What does this HMA domain surface want from an antibody?

The target is an HMA domain-containing protein from Agromyces, and the site poses a mixed chemical problem. Small greasy side chains sit close to basic ones on the strands, while a neighbouring helix offers a hydrophobic spot flanked by acidic residues and a basic one. A binder has to bury the greasy parts without leaving all that charge unanswered. The binder here is an antibody Fv, with heavy chain HC and light chain LC. Every structure and every binding outcome below is a plausible guess computed by a prediction model; nothing has been measured.

Target sequence: MCGGGGHGAASETVFRDGTGSSGAPRARARVLAELPDAVVAEYDLTGLTCDNCVRHVTEEFVSLDGVQTVDVRLVVGGVSTVRVKADELLDPTAVAAAVDEAGYVLA
Starting binder sequence: VH: EVQLEESGPELVKPGASVKISCKASGYNISYYDMNWLRQKPGQGLEWIGWVLSDWTSYNEKFKDKATLTADTSSSIVYMHLSSLTSDDNAVYFCTRSNSNNALSYWGEGTLLTVSS VL: DILMTQTPLSLPVSLGDQASISCRSSQSVSSKKGKIFLEWYLQKPGQSPTLLIYKGSNRASGVPDRFSGSGSGTDFTLKISRVEAEDLGVYYCFQTLFSPYTFGAGTKLEVK

The predicted pose of the binder on its target:
Amino acid sequence: MCGGGGHGAASETVFRDGTGSSGAPRARARVLAELPDAVVAEYDLTGLTCDNCVRHVTEEFVSLDGVQTVDVRLVVGGVSTVRVKADELLDPTAVAAAVDEAGYVLA
Amino acid sequence: EVQLEESGPELVKPGASVKISCKASGYNISYYDMNWLRQKPGQGLEWIGWVLSDWTSYNEKFKDKATLTADTSSSIVYMHLSSLTSDDNAVYFCTRSNSNNALSYWGEGTLLTVSS
Amino acid sequence: DILMTQTPLSLPVSLGDQASISCRSSQSVSSKKGKIFLEWYLQKPGQSPTLLIYKGSNRASGVPDRFSGSGSGTDFTLKISRVEAEDLGVYYCFQTLFSPYTFGAGTKLEVK
């Protein structure tokens, strides 16, 4: 249920930062820290329901260029957070694509 | 030179709490995660969690046992362990990640003994 | 939680022998793009652990070239080409891809 149901239910990008006129969805990052060798940022997601959801999100985020670590705080039925430590702030469109590939929705 | 100095051995009674410290020198503790590990007598290593400034990540196993905090002004990281039992008898290590996110700097460990 | 299974748990050797230690994970600790989240540590008796290998195969600073790490996905190996007395102790593999980060149970390298 979690992997299959959550994946299918959350496959659409529901947030539109000008998609009707400007194109691809963009993820909003909450920048927590700028470190000498990294940037730490968080992304809010919905649709995560179990550990398989956490695993899928982790796999997509760690595959993005420059990602060092990923830490997911699961909130079933609410807004979960993905904390990313990366060489530099991630490309917002790449993050939006990764969330869509994982089958979830940016909050 | 990066150095991590842990507080000394603790002998406490069951039900008590303890606060173990890790004083860091040679770098700014706001820049690198400080990790804590547990090693019970004759056993392997367990990851407890990490702290970076106000941010923490915990092994779910320890979320009701351990609280990690950092005092950047004093360059000390703390681990508070609550409701101690003999199951908490162990050496506790603080360890800092390097730029490759591997654990390359280690404290000497703090021996915790909970005696009945 | 990712289970890290090390074999053997005890590895008796003669000094000068080659040693080989296996670490298997219950799920891949490599990303789809080939990033490896697997490290090896040595803990000598009475001491704190020290980093040997990071990202599966990279030797940490100061680690002799007789140590080598290999593998990907779920199957990793640490080899010591010629065991010296200073290599004795317990070896741990450690994954940092999925929280909680987990260690293997350790492999004790000891003299026959």

Numbering is sequential along each chain, not an antibody scheme. In the starting design, HC covers the strand side: Trp50 and Trp55 pack against target Arg83, Trp55 also covers target Leu32 and Ala33, and Asn101 hydrogen-bonds to target Gln68 and Lys85. LC covers the helix: Phe37 and Leu97 pack on target Val62, Phe98 lies over target Arg55, Thr58 and Glu59, and Lys32 forms a salt bridge with target Glu60. LC Lys35 hydrogen-bonds to the target backbone at Val62, Leu64 and Val67. Each design below is compared with the current lead, which at first is this starting antibody.

The first substitution is HC Asp33Thr, in CDR-H1. It seems that this change, placed in the current lead, is predicted to be inconsequential for binding, so the lead stays as it was. Asp33 only grazes target Lys85, and Thr33 has no steady target contact. Losing such a slight contact may cost little, since threonine simply has no charge to offer the lysine. The model also drops both HC Asn101 hydrogen bonds, to target Gln68 and Lys85, and the contacts don't explain why that carries no visible penalty.

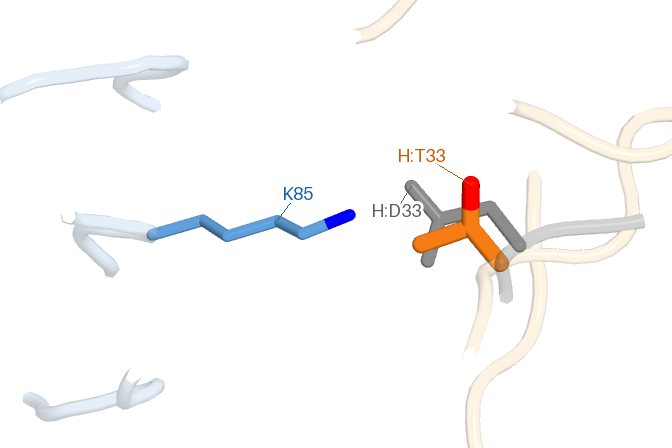
Close-up of HC Asp33Thr near target Lys85, with the old side chain in gray, the new one in orange and the target's residue in blue. The close-ups each come from a single predicted structure, whose polar contacts are dashed; the description keeps to bonds found in a majority of the models.

Next come two HC substitutions together, Tyr32Asp/Asn101Val, in CDR-H1 and CDR-H3. Computed for the pair: unaltered binding to the target, and the lead is kept. Tyr32 gives up its hydrogen bond to target Asp37, but Asp32 forms a salt bridge with target Lys85. Val101 loses the hydrogen bonds to target Gln68 and Lys85 and the packing on Thr69, while HC Trp55 picks up packing on target Thr81. The new charge pairing may offset the lost polar contacts, but the pair can't say what either change does alone.

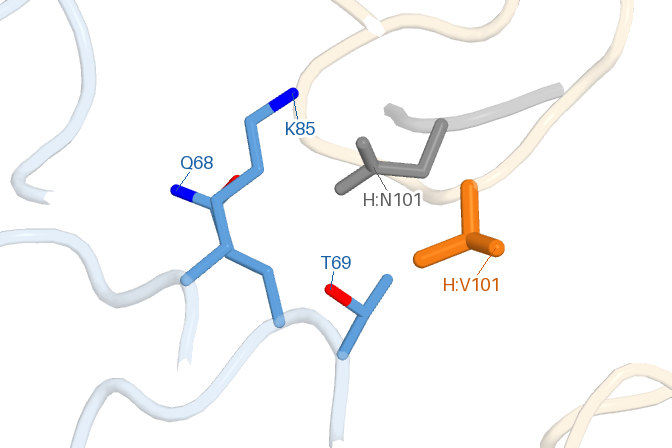
Close-up of HC Asn101Val near target Gln68, Thr69 and Lys85.

HC Tyr32Leu puts a purely greasy side chain at the same CDR-H1 position. The target bound by this variant is predicted to associate less readily than with the current lead, so the substitution is dropped. The hydrogen bond to target Asp37 disappears, Leu32 merely brushes Lys85, and HC Asn101 loses its hydrogen bonds to target Gln68 and Lys85. Leucine can neither hydrogen-bond through its side chain nor pair with a charge, which probably makes it a poor match for this polar corner.

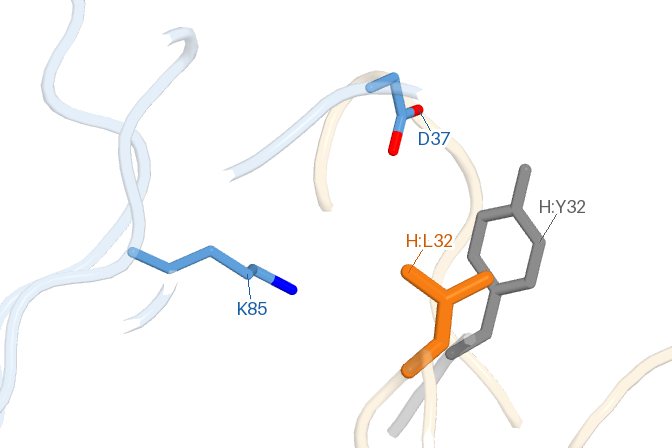
Close-up of HC Tyr32Leu near target Asp37 and Lys85.

HC Trp55Tyr/Asn101Ser trims two side chains at once, one in CDR-H2 and one in CDR-H3. Scored as a pair, the predicted verdict is a loss, and neither is carried forward. Tyr55 still packs on target Leu32 and Arg83 but no longer on Ala33. Ser101 keeps the hydrogen bonds to target Gln68 and Lys85 but not the packing on Thr69. HC Asp33 and HC Ser97 even gain polar contacts with Lys85. Lost packing is a possible reason for the drop, though the blame can't be divided between the two.

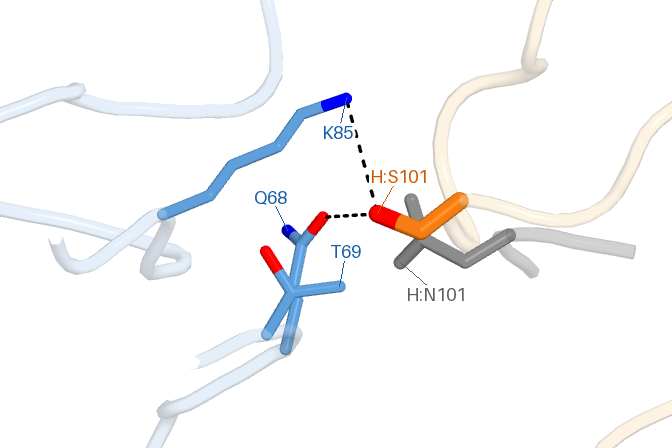
Close-up of HC Asn101Ser near target Gln68, Thr69 and Lys85.

HC Ser30Asn/LC Leu97Arg changes CDR-H1 on one chain and CDR-L3 on the other. Introducing both into the binder lowers its predicted affinity for the target by a large margin, so the lead stands. HC Ser30 had only a faint contact with target Leu35, whereas LC Leu97 packed on target Val62. The model can't place either new side chain with confidence. Putting a charged arginine where a leucine met a valine is the likelier source of trouble, but the two changes were never separated.

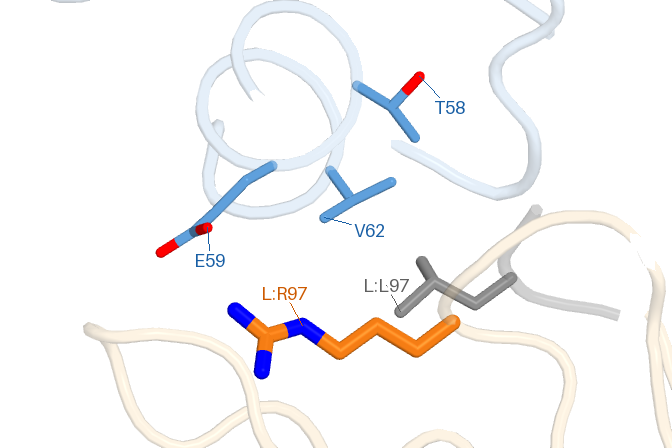
Close-up of LC Leu97Arg near target Thr58, Glu59 and Val62.

HC Tyr31Gly strips a CDR-H1 side chain down to almost nothing. It seems that this is inconsequential for predicted binding, and Tyr31 stays in the lead. Tyr31 packs on target Pro36; Gly31 only skims Leu35 and Pro36, and HC Asn101 loses its hydrogen bond to target Gln68. The tyrosine's packing on this loop proline may therefore be worth little to the prediction.

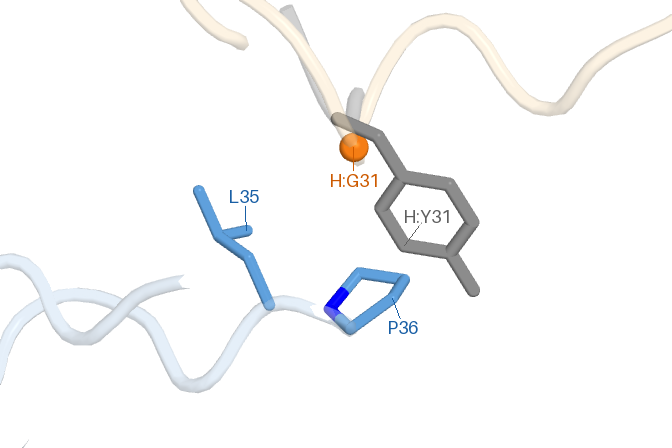
Close-up of HC Tyr31Gly near target Leu35 and Pro36.

LC Phe98Glu swaps an aromatic ring in CDR-L3 for an acid. Computed for this substitution: weaker binding to the target, so Phe98 remains. The phenylalanine packs on target Arg55, Thr58 and Glu59, and the glutamate has no confident placement there. Arg55 might look like a partner for an acid, but Glu59 is right beside it and would repel one. Loss of the ring's packing probably matters too.

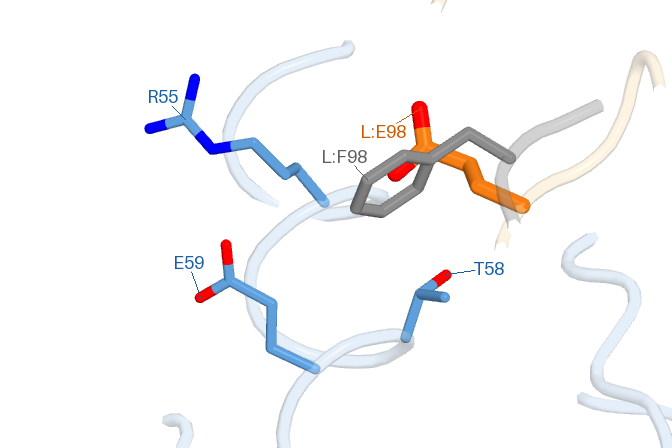
Close-up of LC Phe98Glu near target Arg55, Thr58 and Glu59.

HC Tyr31Asn/LC Lys33Asn places an asparagine in the first CDR of each chain. The target bound by this double variant is predicted to associate far more readily than with the current lead, and both substitutions are carried forward. HC Asn31 still packs on target Pro36, as Tyr31 did. LC Lys33 only packed on target Ser63, while LC Asn33 keeps that packing and adds a side-chain hydrogen bond to the Ser63 backbone. That new bond is a tempting explanation, but the pair doesn't isolate it.

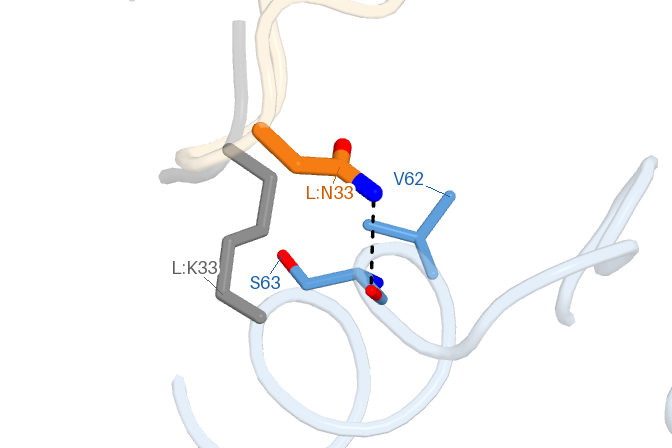
Close-up of LC Lys33Asn near target Val62 and Ser63.

HC Asp33Glu keeps the negative charge in CDR-H1 and lengthens the side chain. Scored against the new lead, the predicted verdict is a gain, and Glu33 is carried forward. Asp33 just touches target Arg83 and Lys85; Glu33 forms a salt bridge with Lys85. The likely reason is reach: the longer acid can meet a basic residue that the shorter one barely contacts.

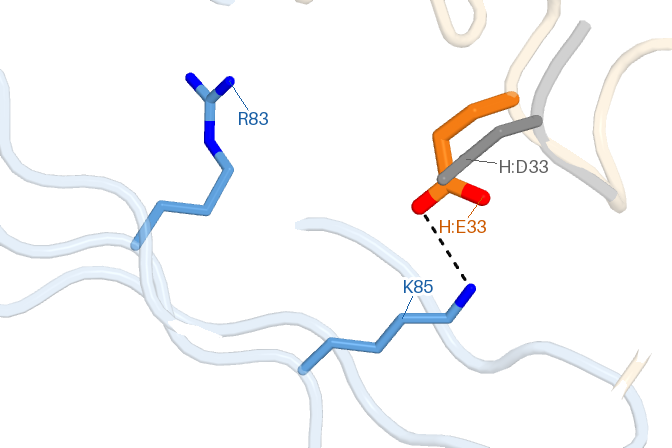
Close-up of HC Asp33Glu near target Arg83 and Lys85.

HC Trp55Gln replaces a large aromatic in CDR-H2 with a smaller, polar side chain. Introducing it into the binder raises its predicted affinity for the target, so Gln55 joins the lead. In this lead Trp55 packs on target Leu32 and Arg83. Gln55 still packs on Leu32 and now hydrogen-bonds to Arg83. A polar amide probably suits the arginine, while the rest of the side chain still covers the leucine.

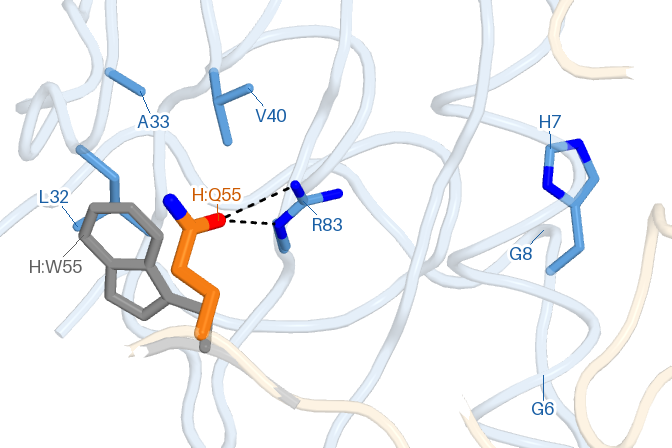
Close-up of HC Trp55Gln near target Gly6, His7, Gly8, Leu32, Ala33, Val40 and Arg83.

LC Lys32Val removes a positive charge from CDR-L1. It seems that this is inconsequential for predicted binding, and Lys32 is retained. The lysine has a salt bridge with target Glu60 and packs on Ser63; the valine only grazes Ser63. On paper that is a real loss, so this salt bridge may contribute little overall, perhaps because it is exposed to water.

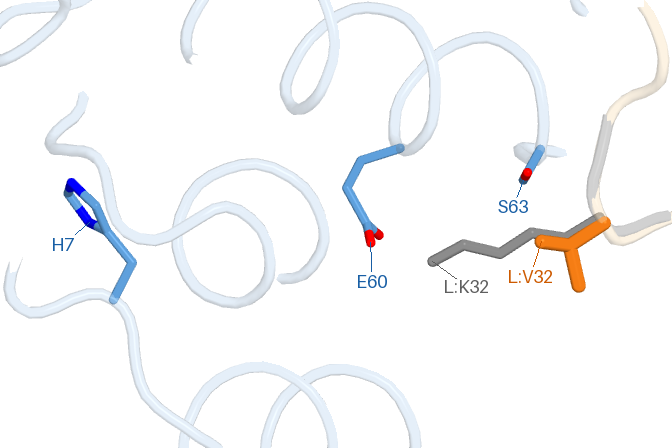
Close-up of LC Lys32Val near target His7, Glu60 and Ser63.

HC Asn31Thr revisits the CDR-H1 position that already changed once. Computed for this substitution: unaltered binding to the target, and Asn31 stays. Both side chains pack on target Pro36, although HC Leu52 loses its packing on target Leu35. The shared proline contact fits a position that isn't fussy.

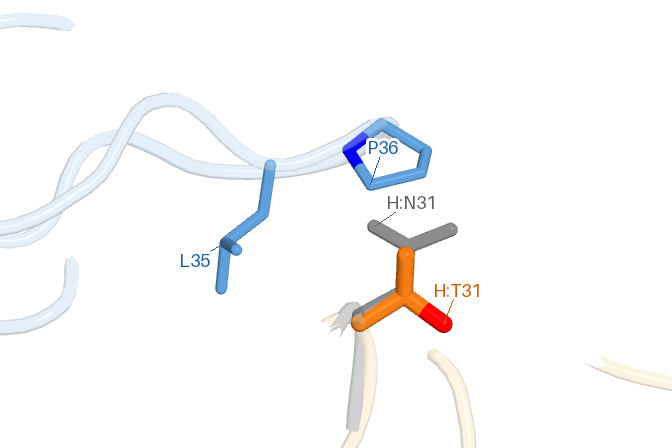
Close-up of HC Asn31Thr near target Leu35 and Pro36.

HC Ser99Val makes a small CDR-H3 side chain greasier. The target bound by this variant is predicted to associate as readily as with the current lead, so Ser99 is kept. Either residue packs on target Asp37, and HC Asn101 adds packing on target Lys85. The main contact is unchanged, which may be why the swap makes no difference.

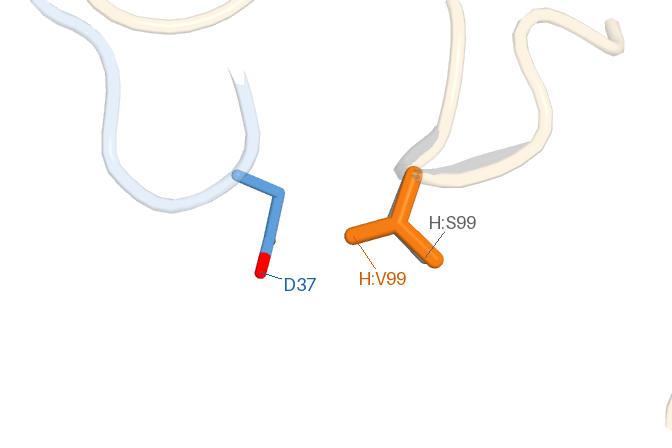
Close-up of HC Ser99Val near target Asp37.

HC Leu52Asn/LC Leu97Trp alters a CDR-H2 leucine and a CDR-L3 leucine together. Scored as a pair, the predicted verdict is a heavy loss, and neither goes forward. HC Leu52 packed on target Leu35; Asn52 only brushes Arg83. LC Trp97 packs on target Val62 and adds Glu59, but neighbouring LC Phe98 loses Thr58 and Glu59 and shifts its packing to Val54. A polar residue replacing leucine and a bulky ring crowding Phe98 could each hurt, and the contacts can't apportion the damage.

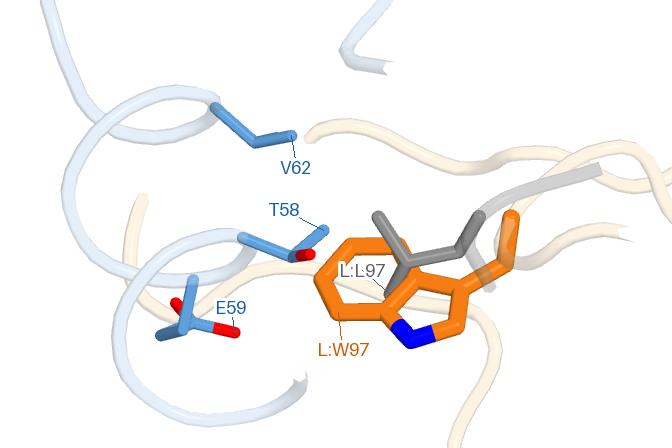
Close-up of LC Leu97Trp near target Thr58, Glu59 and Val62.

LC Asn33Gln lengthens the CDR-L1 amide by one carbon. Introducing it keeps the binder's predicted affinity for the target, so Asn33 stays. Gln33 still packs on target Ser63 but loses the hydrogen bond to its backbone. That bond therefore doesn't look decisive.

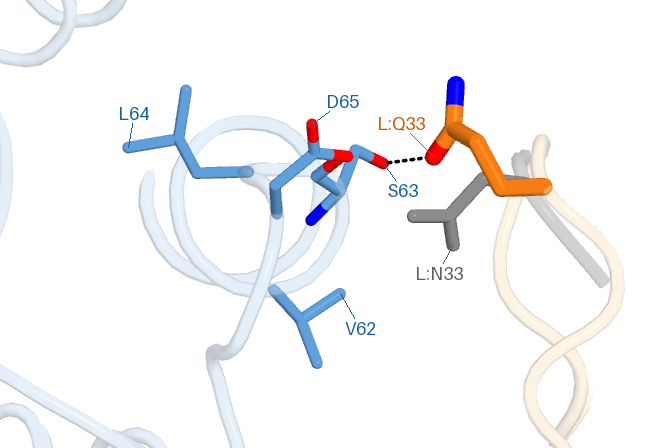
Close-up of LC Asn33Gln near target Val62, Ser63, Leu64 and Asp65.

LC Asn33Lys/LC Phe98Tyr restores the original CDR-L1 lysine and adds a hydroxyl to the CDR-L3 ring. It seems that the pair is inconsequential for predicted binding, and the lead is unchanged. Lys33 packs on target Ser63 without the backbone hydrogen bond. Tyr98 keeps Arg55 and Thr58 but loses Glu59, which LC Lys32 now packs on. Keeping an aromatic ring at 98 may be what preserves this contact area.

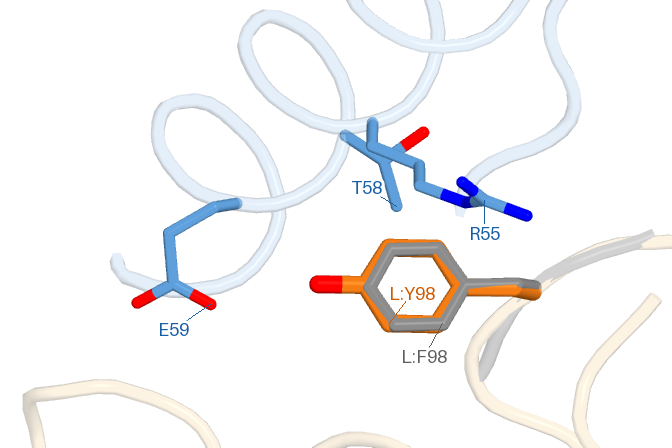
Close-up of LC Phe98Tyr near target Arg55, Thr58 and Glu59.

HC Gln55Pro/LC Lys32Thr changes CDR-H2 and CDR-L1 together. Computed for the pair: weaker binding to the target, so both are rejected. Pro55 still packs on target Leu32 but can't replace the glutamine's side-chain hydrogen bond to Arg83. The backbone of HC Thr56 bonds to Arg83 instead, yet HC Glu33 loses its salt bridge there. LC Thr32 exchanges the Glu60 salt bridge for a hydrogen bond to Ser63. Since LC Lys32Val alone was neutral, the proline is the likelier culprit, though not a proven one.

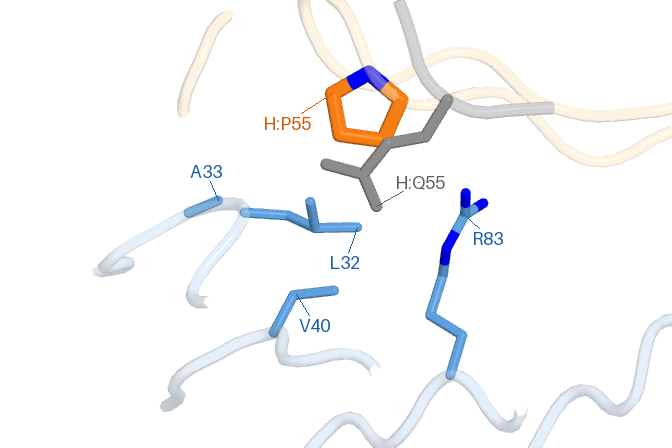
Close-up of HC Gln55Pro near target Leu32, Ala33, Val40 and Arg83.

The best design overall is therefore the lead carrying HC Tyr31Asn, HC Asp33Glu, HC Trp55Gln and LC Lys33Asn, predicted to bind far better than the starting antibody.

Final binder sequence: VH: EVQLEESGPELVKPGASVKISCKASGYNISNYEMNWLRQKPGQGLEWIGWVLSDQTSYNEKFKDKATLTADTSSSIVYMHLSSLTSDDNAVYFCTRSNSNNALSYWGEGTLLTVSS VL: DILMTQTPLSLPVSLGDQASISCRSSQSVSSKNGKIFLEWYLQKPGQSPTLLIYKGSNRASGVPDRFSGSGSGTDFTLKISRVEAEDLGVYYCFQTLFSPYTFGAGTKLEVK

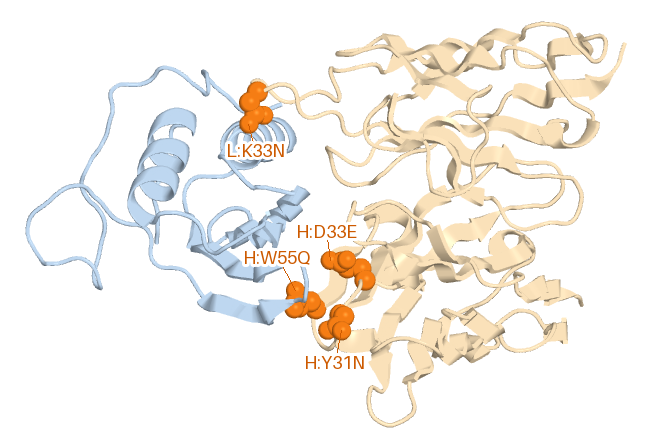
The whole final complex, with the target in pale blue, the binder in pale orange, and the side chains that differ from the start as orange spheres.

So what does this target want? On the strand side, the predictions favor side chains that answer target Arg83 and Lys85 while covering Leu32. At HC 33 that means a long acid: glutamate beats aspartate, and threonine is no better than aspartate. At HC 55, glutamine does best; tyrosine and proline both appeared in weaker designs, but each had a companion change. At HC 32, avoid leucine and keep something polar, with aspartate tolerated alongside Asn101Val. HC Asn101 makes useful-looking polar contacts, but its own worth stays unresolved.

On the helix side, keep an aromatic at LC 98, where glutamate fails and tyrosine is tolerated in a pair. Keep leucine at LC 97 over target Val62: arginine and tryptophan both came with large predicted losses, again in pairs. HC Leu52 deserves the same caution.

Some positions are forgiving. HC 31 and HC 99 accept varied side chains, and LC 32 accepts valine. LC 33 tolerates glutamine, and lysine in a pair, so the large gain from the two asparagines can't be credited to one hydrogen bond. HC Trp50, HC Ser57, LC Lys35 and LC Phe37 make contacts in the final model but were never varied, so keeping them is prudence, not a tested lesson.